The target was an IPExxxVDY family protein from Bacteroidota.

Target sequence: MSREKKITRHTIGTGEPQPFFFLGVVSAEPDYRLSVMINRHLGTDLRKCNEDITVAGPAGTQQFSRFSPENRAFSLVSNRSGVNVLLRKLKNIDYLLVPGGVQGKKEAEELAASLRLIPEITAVFIFDSRHNCDQNLSLLAL

Starting nanobody, numbered sequentially along its chain: QVQLVETGGGLVQPGGSLRLSCTASGFTVIDYIMTWYRQAPGKQRELVAVIAPFTDDTNYTDSVRGRFTISRDNTKNMVYLQMNSLKPEDTAVYYCNVHKSSSWGQGTQVTVSS

Structure prediction before any mutation:
């Protein structure tokens, strides 16, 4: 067995999780202000989810905030909790924006273009899940 | 330990081109969001261009979109700003930095003048 841990996914054999696109959002704004600015500019209703994304670590539990609209069209996730980073290879990215449902690169590009119009957003980047091997990537799915 | 050195500035006529270089030491540029900023006399420093970690995705301020290109050379650990179709309003000191760093280098002066 090449892995010492027991499998934590339902994929046995050759199956891999479906690749997806997500956005990296660069902004100095705190999560609650950024959510308001996105709502204002995009006409969405992002609100704080009751459950943060939780990652167990050696020094205890790490919690990363999540905001979603009622229709769950996408989620705004903090990539930072104090000094901790959810996706470690993307440590300079402040927020992750994960489209709900099955979406291609074109839909990600359209959302990114809309977000780039928001003055408090410094930059928006498109990432392919295949270019990021962080095991916490699976936590971005609802 | 972390150092960023900007070079390649100079005096150029309107419509001309310059390529700025940023030599990084103490870290690996592909791992970070790298930025170019500029500051004209009497003005606040403003973002010009940004390049994503690990990909070639870039963002630009409106006034330079289509004229400026940020890129990097991972083997030389360098970041570049290719500036084409330069205008007098592009005159400024240009700075390379890691996003969120409060430590700024000396910058490189670009002057676009007849």
């Amino acid at each position: 067995m090449s892995r010492e841990k027991k499998i934590t996914r339902h994929t046995i054999g050759t199956g891999e999780p479906q690749p997806f696109f997500f956005l990296g959002v660069v902004s100095a704004e705190p999560d609650y202000r950024l959510s308001v600015m996105i709502n204002r500019h995009l006409g969405t209703d992002l609100r704080k989810c009751n459950e943060d994304i939780t990652v167990a670590g050696p020094a205890g539990t790490q919690q990363f905030s999540r905001f979603s609209p009622e229709n769950r069209a996408f989620s705004l996730v903090s990539n930072r909790s104090g000094v901790n980073v959810l996706l470690r290879k993307l440590k300079n990215i402040d927020y992750l924006l994960v489209p709900g449902g099955v979406q291609g690169k074109k839909e990600a590009e359209e959302l990114a273009a809309s977000l780039r119009l928001i003055p408090e957003i410094t930059a928006v980047f498109i990432f392919d899940s295949r270019h990021n091997c962080d095991q916490n990537l699976s936590l971005l799915a609802l | 330990q972390v150092q960023l050195v900007e070079t390649g500035g100079g005096l150029v006529q309107p419509g001309g081109s310059l390529r700025l270089s940023c030599t990084a030491s103490g870290f690996t540029v592909i791992d970070y969001i790298m930025t170019w900023y500029r500051q004209a006399p009497g003005k606040q420093r403003e973002l010009v261009a940004v390049i994503a970690p690990f990909t070639d995705d870039t963002n630009y301020t409106d006034s330079v979109r289509g004229r400026f290109t940020i890129s990097r050379d991972n083997t030389k650990n360098m970041v570049y700003l290719q500036m084409n179709s330069l205008k007098p309003e592009d005159t400024a000191v240009y700075y390379c930095n890691v996003h969120k760093s409060s430590s700024w280098g000396q910058g490189t002066q670009v002057t676009v003048s007849s």

All structures and binding effects here were computed, and only experiments could confirm them.

The first round swapped the binder's valine 50 to tyrosine, in CDR2, where the valine rested against the target's Phe125. Predicted binding was greatly reduced, and the starting nanobody remained the working design. The variant could not be placed reliably on the target, perhaps because the ring needed more room than the valine had occupied.

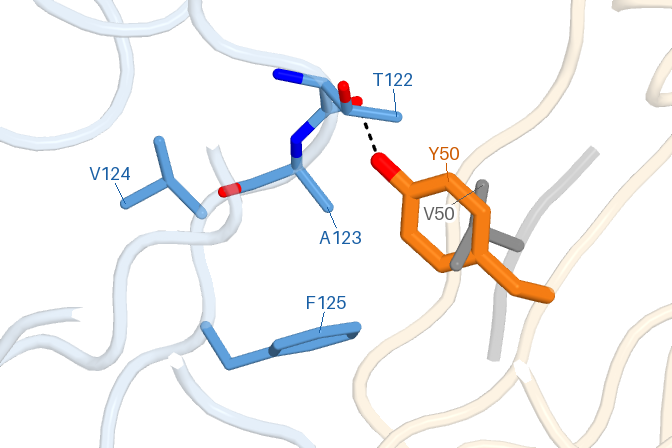
Valine 50 to tyrosine, with the old side chain gray, the new one orange, and target residues Thr122 to Phe125 blue. In every panel, a dashed line is a polar contact in that particular model; the discussion ignores those that don't recur across predictions.

Next came lysine 100 to asparagine, in CDR3. The lysine formed a salt bridge with the target's Asp94, while lying near its positively charged Arg80. The result was a large predicted loss, with no dependable bound structure. The salt bridge probably mattered more than any relief from the nearby like charge.

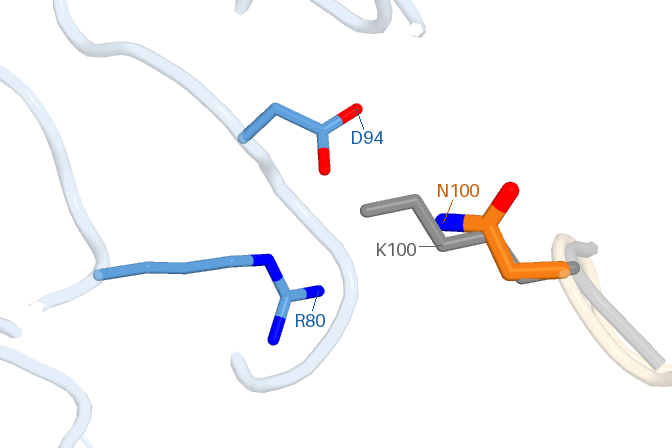
Lysine 100 to asparagine, with target Arg80 and Asp94.

Round three paired two CDR1 swaps, aspartate 31 to leucine and tyrosine 32 to histidine. The aspartate only grazed the target's Lys89, Lys91 and Asn92, while the tyrosine leaned on Lys91. The pair was far inferior by the score and was dropped. Its placement was uncertain, and neither swap could be blamed alone.

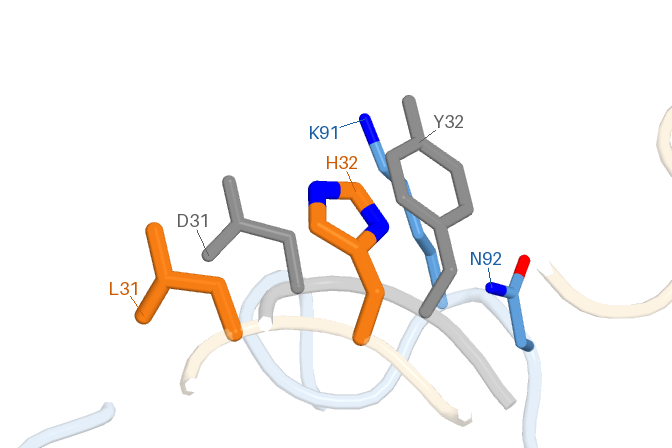
Aspartate 31 to leucine and tyrosine 32 to histidine, near target Lys91 and Asn92.

Round four changed phenylalanine 54 to leucine in CDR2, where the ring lay against the target's loop residues Lys89 and Leu90. Predicted binding was essentially unchanged, so the phenylalanine stayed. Leucine reached the same partners, suggesting that this contact did not require an aromatic ring.

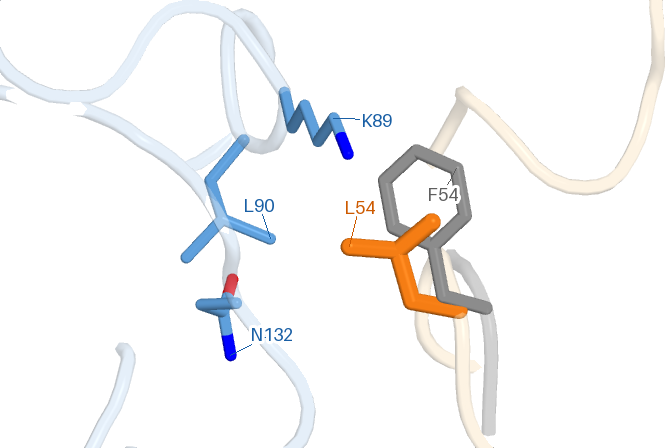
Phenylalanine 54 to leucine, with target Lys89, Leu90 and Asn132.

One position along came threonine 55 to isoleucine. The threonine touched Phe127 on a target strand. This swap was expected to help, and it entered the working design. Isoleucine met the same ring, which plausibly suited a wholly nonpolar side chain better than one bearing a hydroxyl.

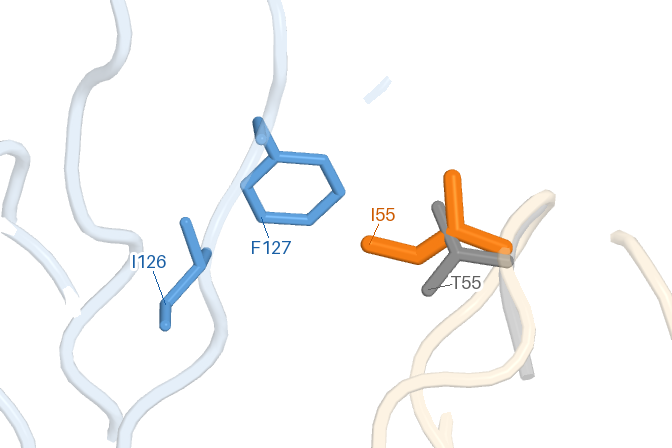
Threonine 55 to isoleucine, beside target Ile126 and Phe127.

Round six combined tyrosine 32 to tryptophan with phenylalanine 54 to leucine. The tyrosine now lay against the target's Asn92, and the phenylalanine against Lys89 and Leu90. Predicted binding improved, and both swaps were carried forward. Tryptophan spanned target Lys91 and Asn92, leucine kept the existing contacts, and the binder's Pro53 gained one with target Ile93. Since leucine alone had made little difference earlier, the broader tryptophan ring was a plausible contributor, though it was never tested separately.

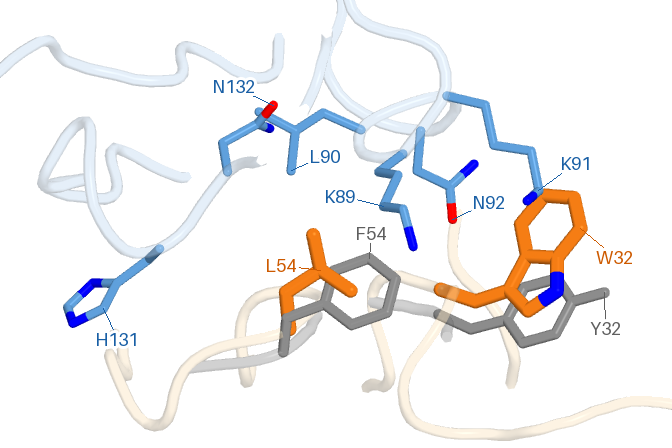
Tyrosine 32 to tryptophan and phenylalanine 54 to leucine, along target Lys89 to Asn92.

Round seven tried isoleucine 33 to leucine in CDR1. The isoleucine nestled among the target's Val26, Asn92, Ile93 and Phe125, and its backbone hydrogen-bonded to Asn92. The variant was expected to be a much weaker binder and was set aside. Leucine retained the hydrogen bond but packed only against Phe125. With size unchanged, the position of the side chain's branch apparently decided the fit.

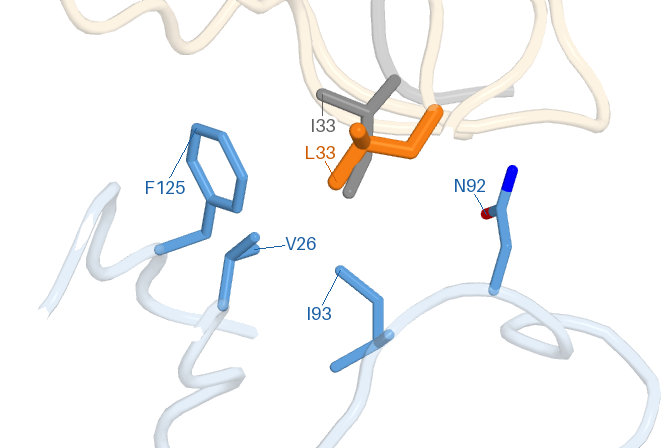
Isoleucine 33 to leucine, among target Val26, Asn92, Ile93 and Phe125.

The following swap was asparagine 59 to leucine, in CDR2. The asparagine hydrogen-bonded to the target's Arg116 and the backbone of Val124, and lay against Arg116, Ala123 and Phe125. A large predicted loss followed, and no trustworthy complex emerged. Leucine, similar in size but lacking the amide, presumably could not replace those hydrogen bonds.

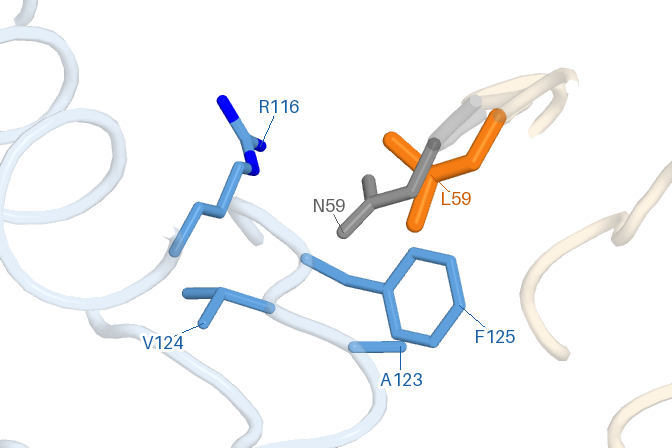
Asparagine 59 to leucine, with target Arg116 and Ala123 to Phe125.

Round nine changed asparagine 59 to lysine, starting from the same bonds to target Arg116 and Val124. By the score it was far inferior. No bound arrangement was reliable, but a long, positive side chain might have both missed the backbone and repelled the arginine.

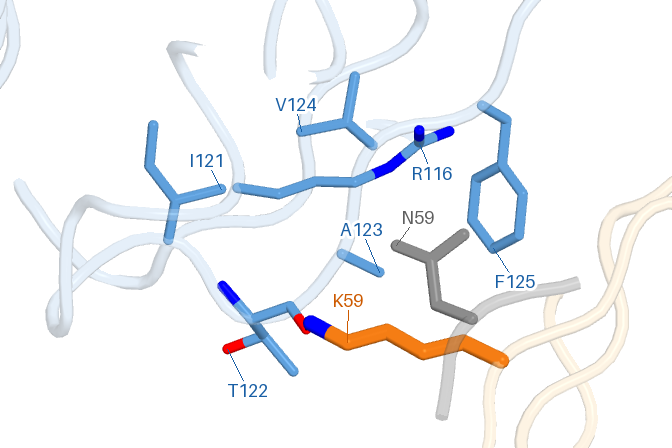
Asparagine 59 to lysine, with target Arg116 and Ile121 to Phe125.

Then came asparagine 59 to tyrosine, again replacing the amide that linked target Arg116 and Val124. Predicted binding was sharply reduced, and the asparagine stayed. The new contacts were uncertain. Tyrosine's hydroxyl probably sat too far out on a bulky ring to stand in for a compact amide.

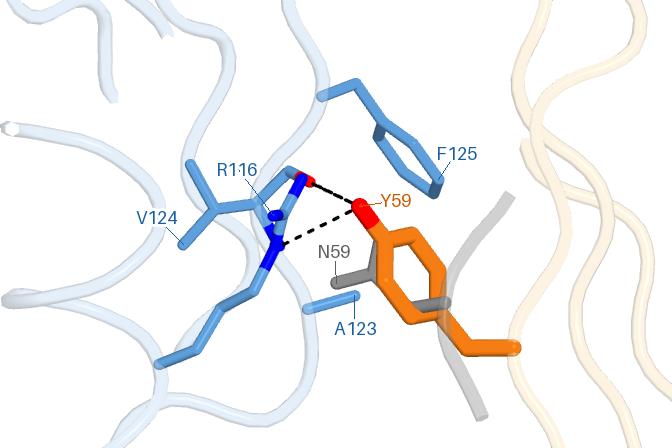
Asparagine 59 to tyrosine, with target Arg116 and Ala123 to Phe125.

Round eleven joined isoleucine 33 to leucine with leucine 54 to glutamate. The isoleucine contacted the target's Val26, Asn92, Ile93 and Phe125, and the binder's Leu54 touched target Lys89 and Leu90. The combination was expected to hurt badly and was discarded. It gave no convincing bound structure. The swap at position 33 might have been enough to explain this, leaving glutamate's own effect unknown.

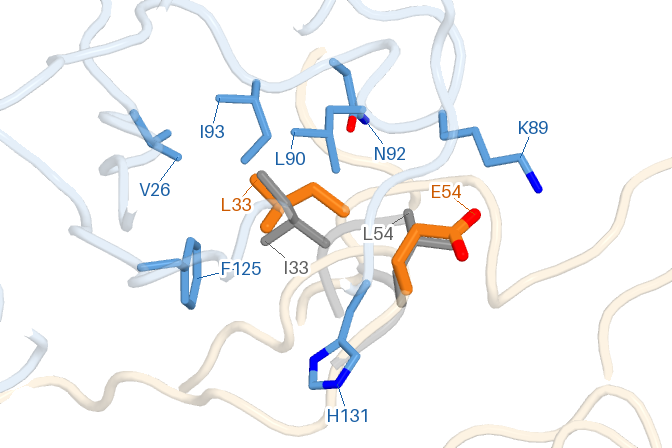
Isoleucine 33 to leucine and leucine 54 to glutamate, with target residues including Val26, Lys89, Leu90 and Phe125.

In CDR3, round twelve swapped histidine 99 to phenylalanine. The histidine rested on the target's Val26. Predicted binding stayed about level, and the working design kept histidine. Phenylalanine held on to Val26 and also reached target Thr122, but that extra contact apparently offered little net benefit.

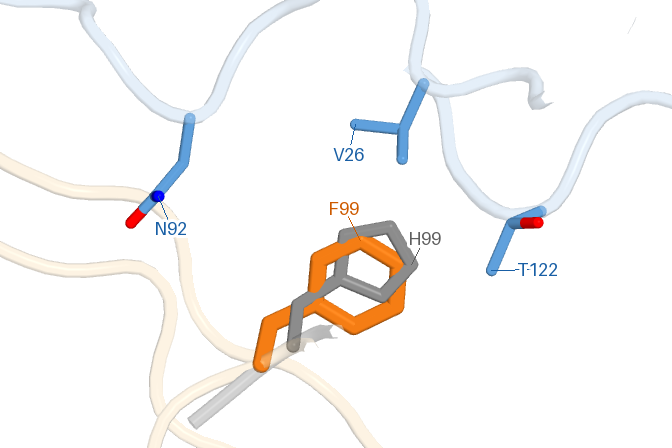
Histidine 99 to phenylalanine, near target Val26, Asn92 and Thr122.

Round thirteen changed aspartate 31 to serine, where the aspartate now brushed only the target's Lys89 and Lys91. The variant was inferior by the score and was not kept. Serine skimmed Lys89 alone, and the binder's Ile55 lost a contact with target His131. The negative charge may have been attracting the lysines even without close contact.

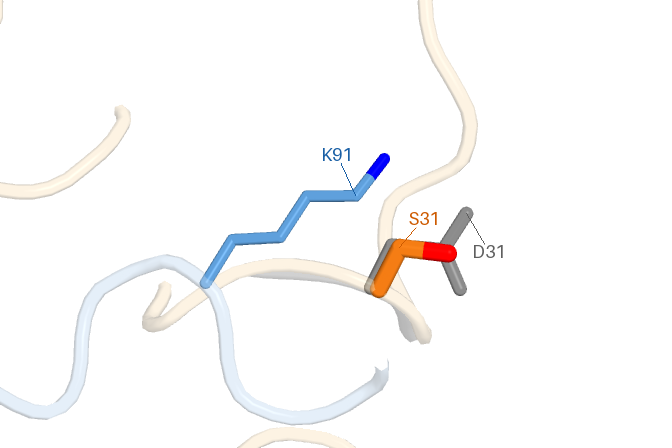
Aspartate 31 to serine, near target Lys91.

Two CDR2 swaps followed, isoleucine 55 to threonine and threonine 58 to tyrosine. The isoleucine touched the target's Phe127 and His131, while the binder's Thr58 just grazed target Phe125. There was no clear predicted gain or loss, so neither was adopted. The restored threonine kept only Phe127, tyrosine still scarcely reached Phe125, and the binder's Ala52 picked up a contact with target Phe127. Tyrosine may have offset the reversal at position 55, but its own contacts did not show how.

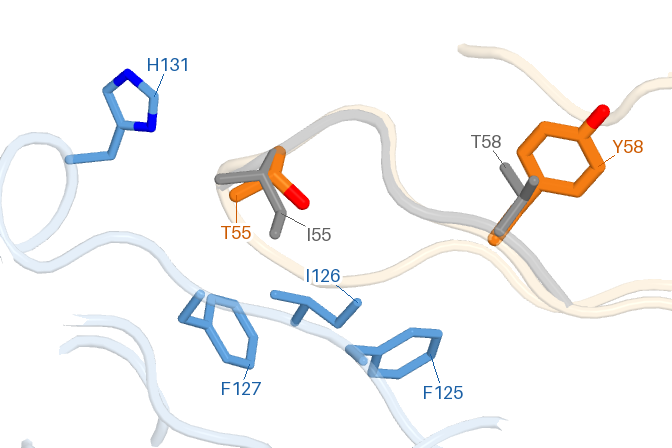
Isoleucine 55 to threonine and threonine 58 to tyrosine, with target Phe125 to Phe127 and His131.

Round fifteen tried aspartate 31 to glycine, replacing the side chain that skirted the target's Lys89 and Lys91. The predicted loss was large, and aspartate remained. Glycine made no consistent target contact, and the binder's Ile55 again lost touch with target His131. Like serine, glycine removed the charge, and it may also have made CDR1 too flexible.

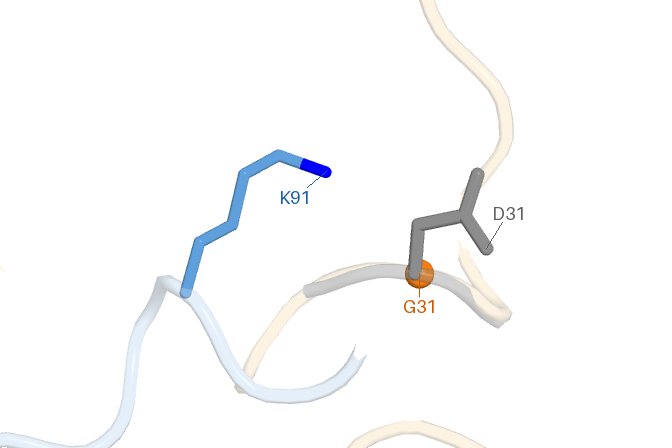
Aspartate 31 to glycine, near target Lys91.

Round sixteen swapped lysine 100 to arginine. The lysine still paired with the target's Asp94, close to Arg80. This variant was superior by the score and became the working design. Arginine preserved the salt bridge, remained near Arg80, and added a hydrogen bond to the backbone of target Ser27. Its broad guanidinium group probably let it engage Asp94 and Ser27 at once.

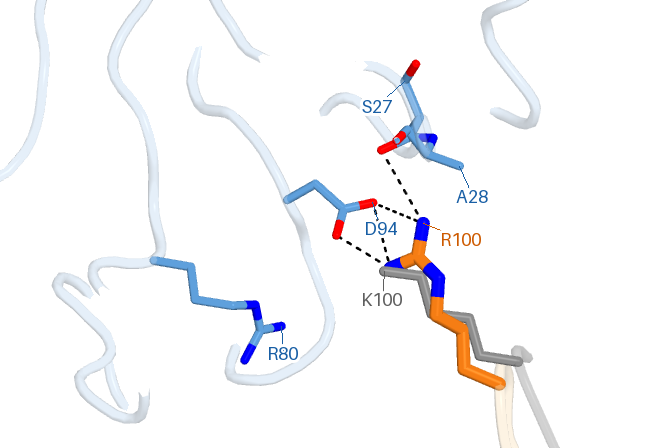
Lysine 100 to arginine, with target Ser27, Ala28, Arg80 and Asp94.

The best design overall thus carried tyrosine 32 to tryptophan, phenylalanine 54 to leucine, threonine 55 to isoleucine and lysine 100 to arginine. It was expected to be a much stronger binder than the starting nanobody, and its interface was modelled with confidence.

Final sequence: QVQLVETGGGLVQPGGSLRLSCTASGFTVIDWIMTWYRQAPGKQRELVAVIAPLIDDTNYTDSVRGRFTISRDNTKNMVYLQMNSLKPEDTAVYYCNVHRSSSWGQGTQVTVSS

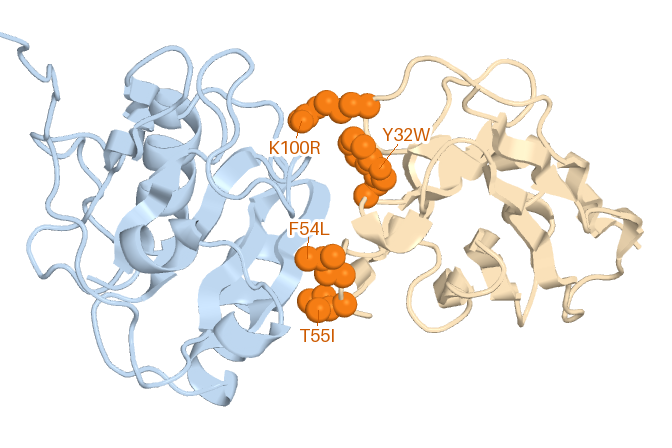
The whole final complex, with the target pale blue, the binder pale orange, and side chains that differ from the start as orange spheres.

Taken together, the predictions favored a closely fitted nonpolar patch around the target's Phe125, with the binder's Ile33 and compact Val50 and Ala52, extended by a hydrophobic Ile55 against target Phe127. Along the target loop from Lys89 to Asn92, they favored the binder's broad Trp32 paired with Leu54, although phenylalanine had served about equally at 54, and a negative Asp31 nearby. Position 99 accepted either histidine or phenylalanine against target Val26.

The favored polar anchors were a short amide at binder position 59, bonded to the target's Val124 backbone, and a positive residue at 100, preferably arginine, facing target Asp94. The binder's Asp57, never varied, also formed a salt bridge with target Arg116 and a hydrogen bond to the Ile126 backbone. The changes to avoid, by these predictions, were a bulky ring at 50, shifted branching at 33, a nonpolar, positive or aromatic replacement at 59, and loss of the charge at 31 or 100.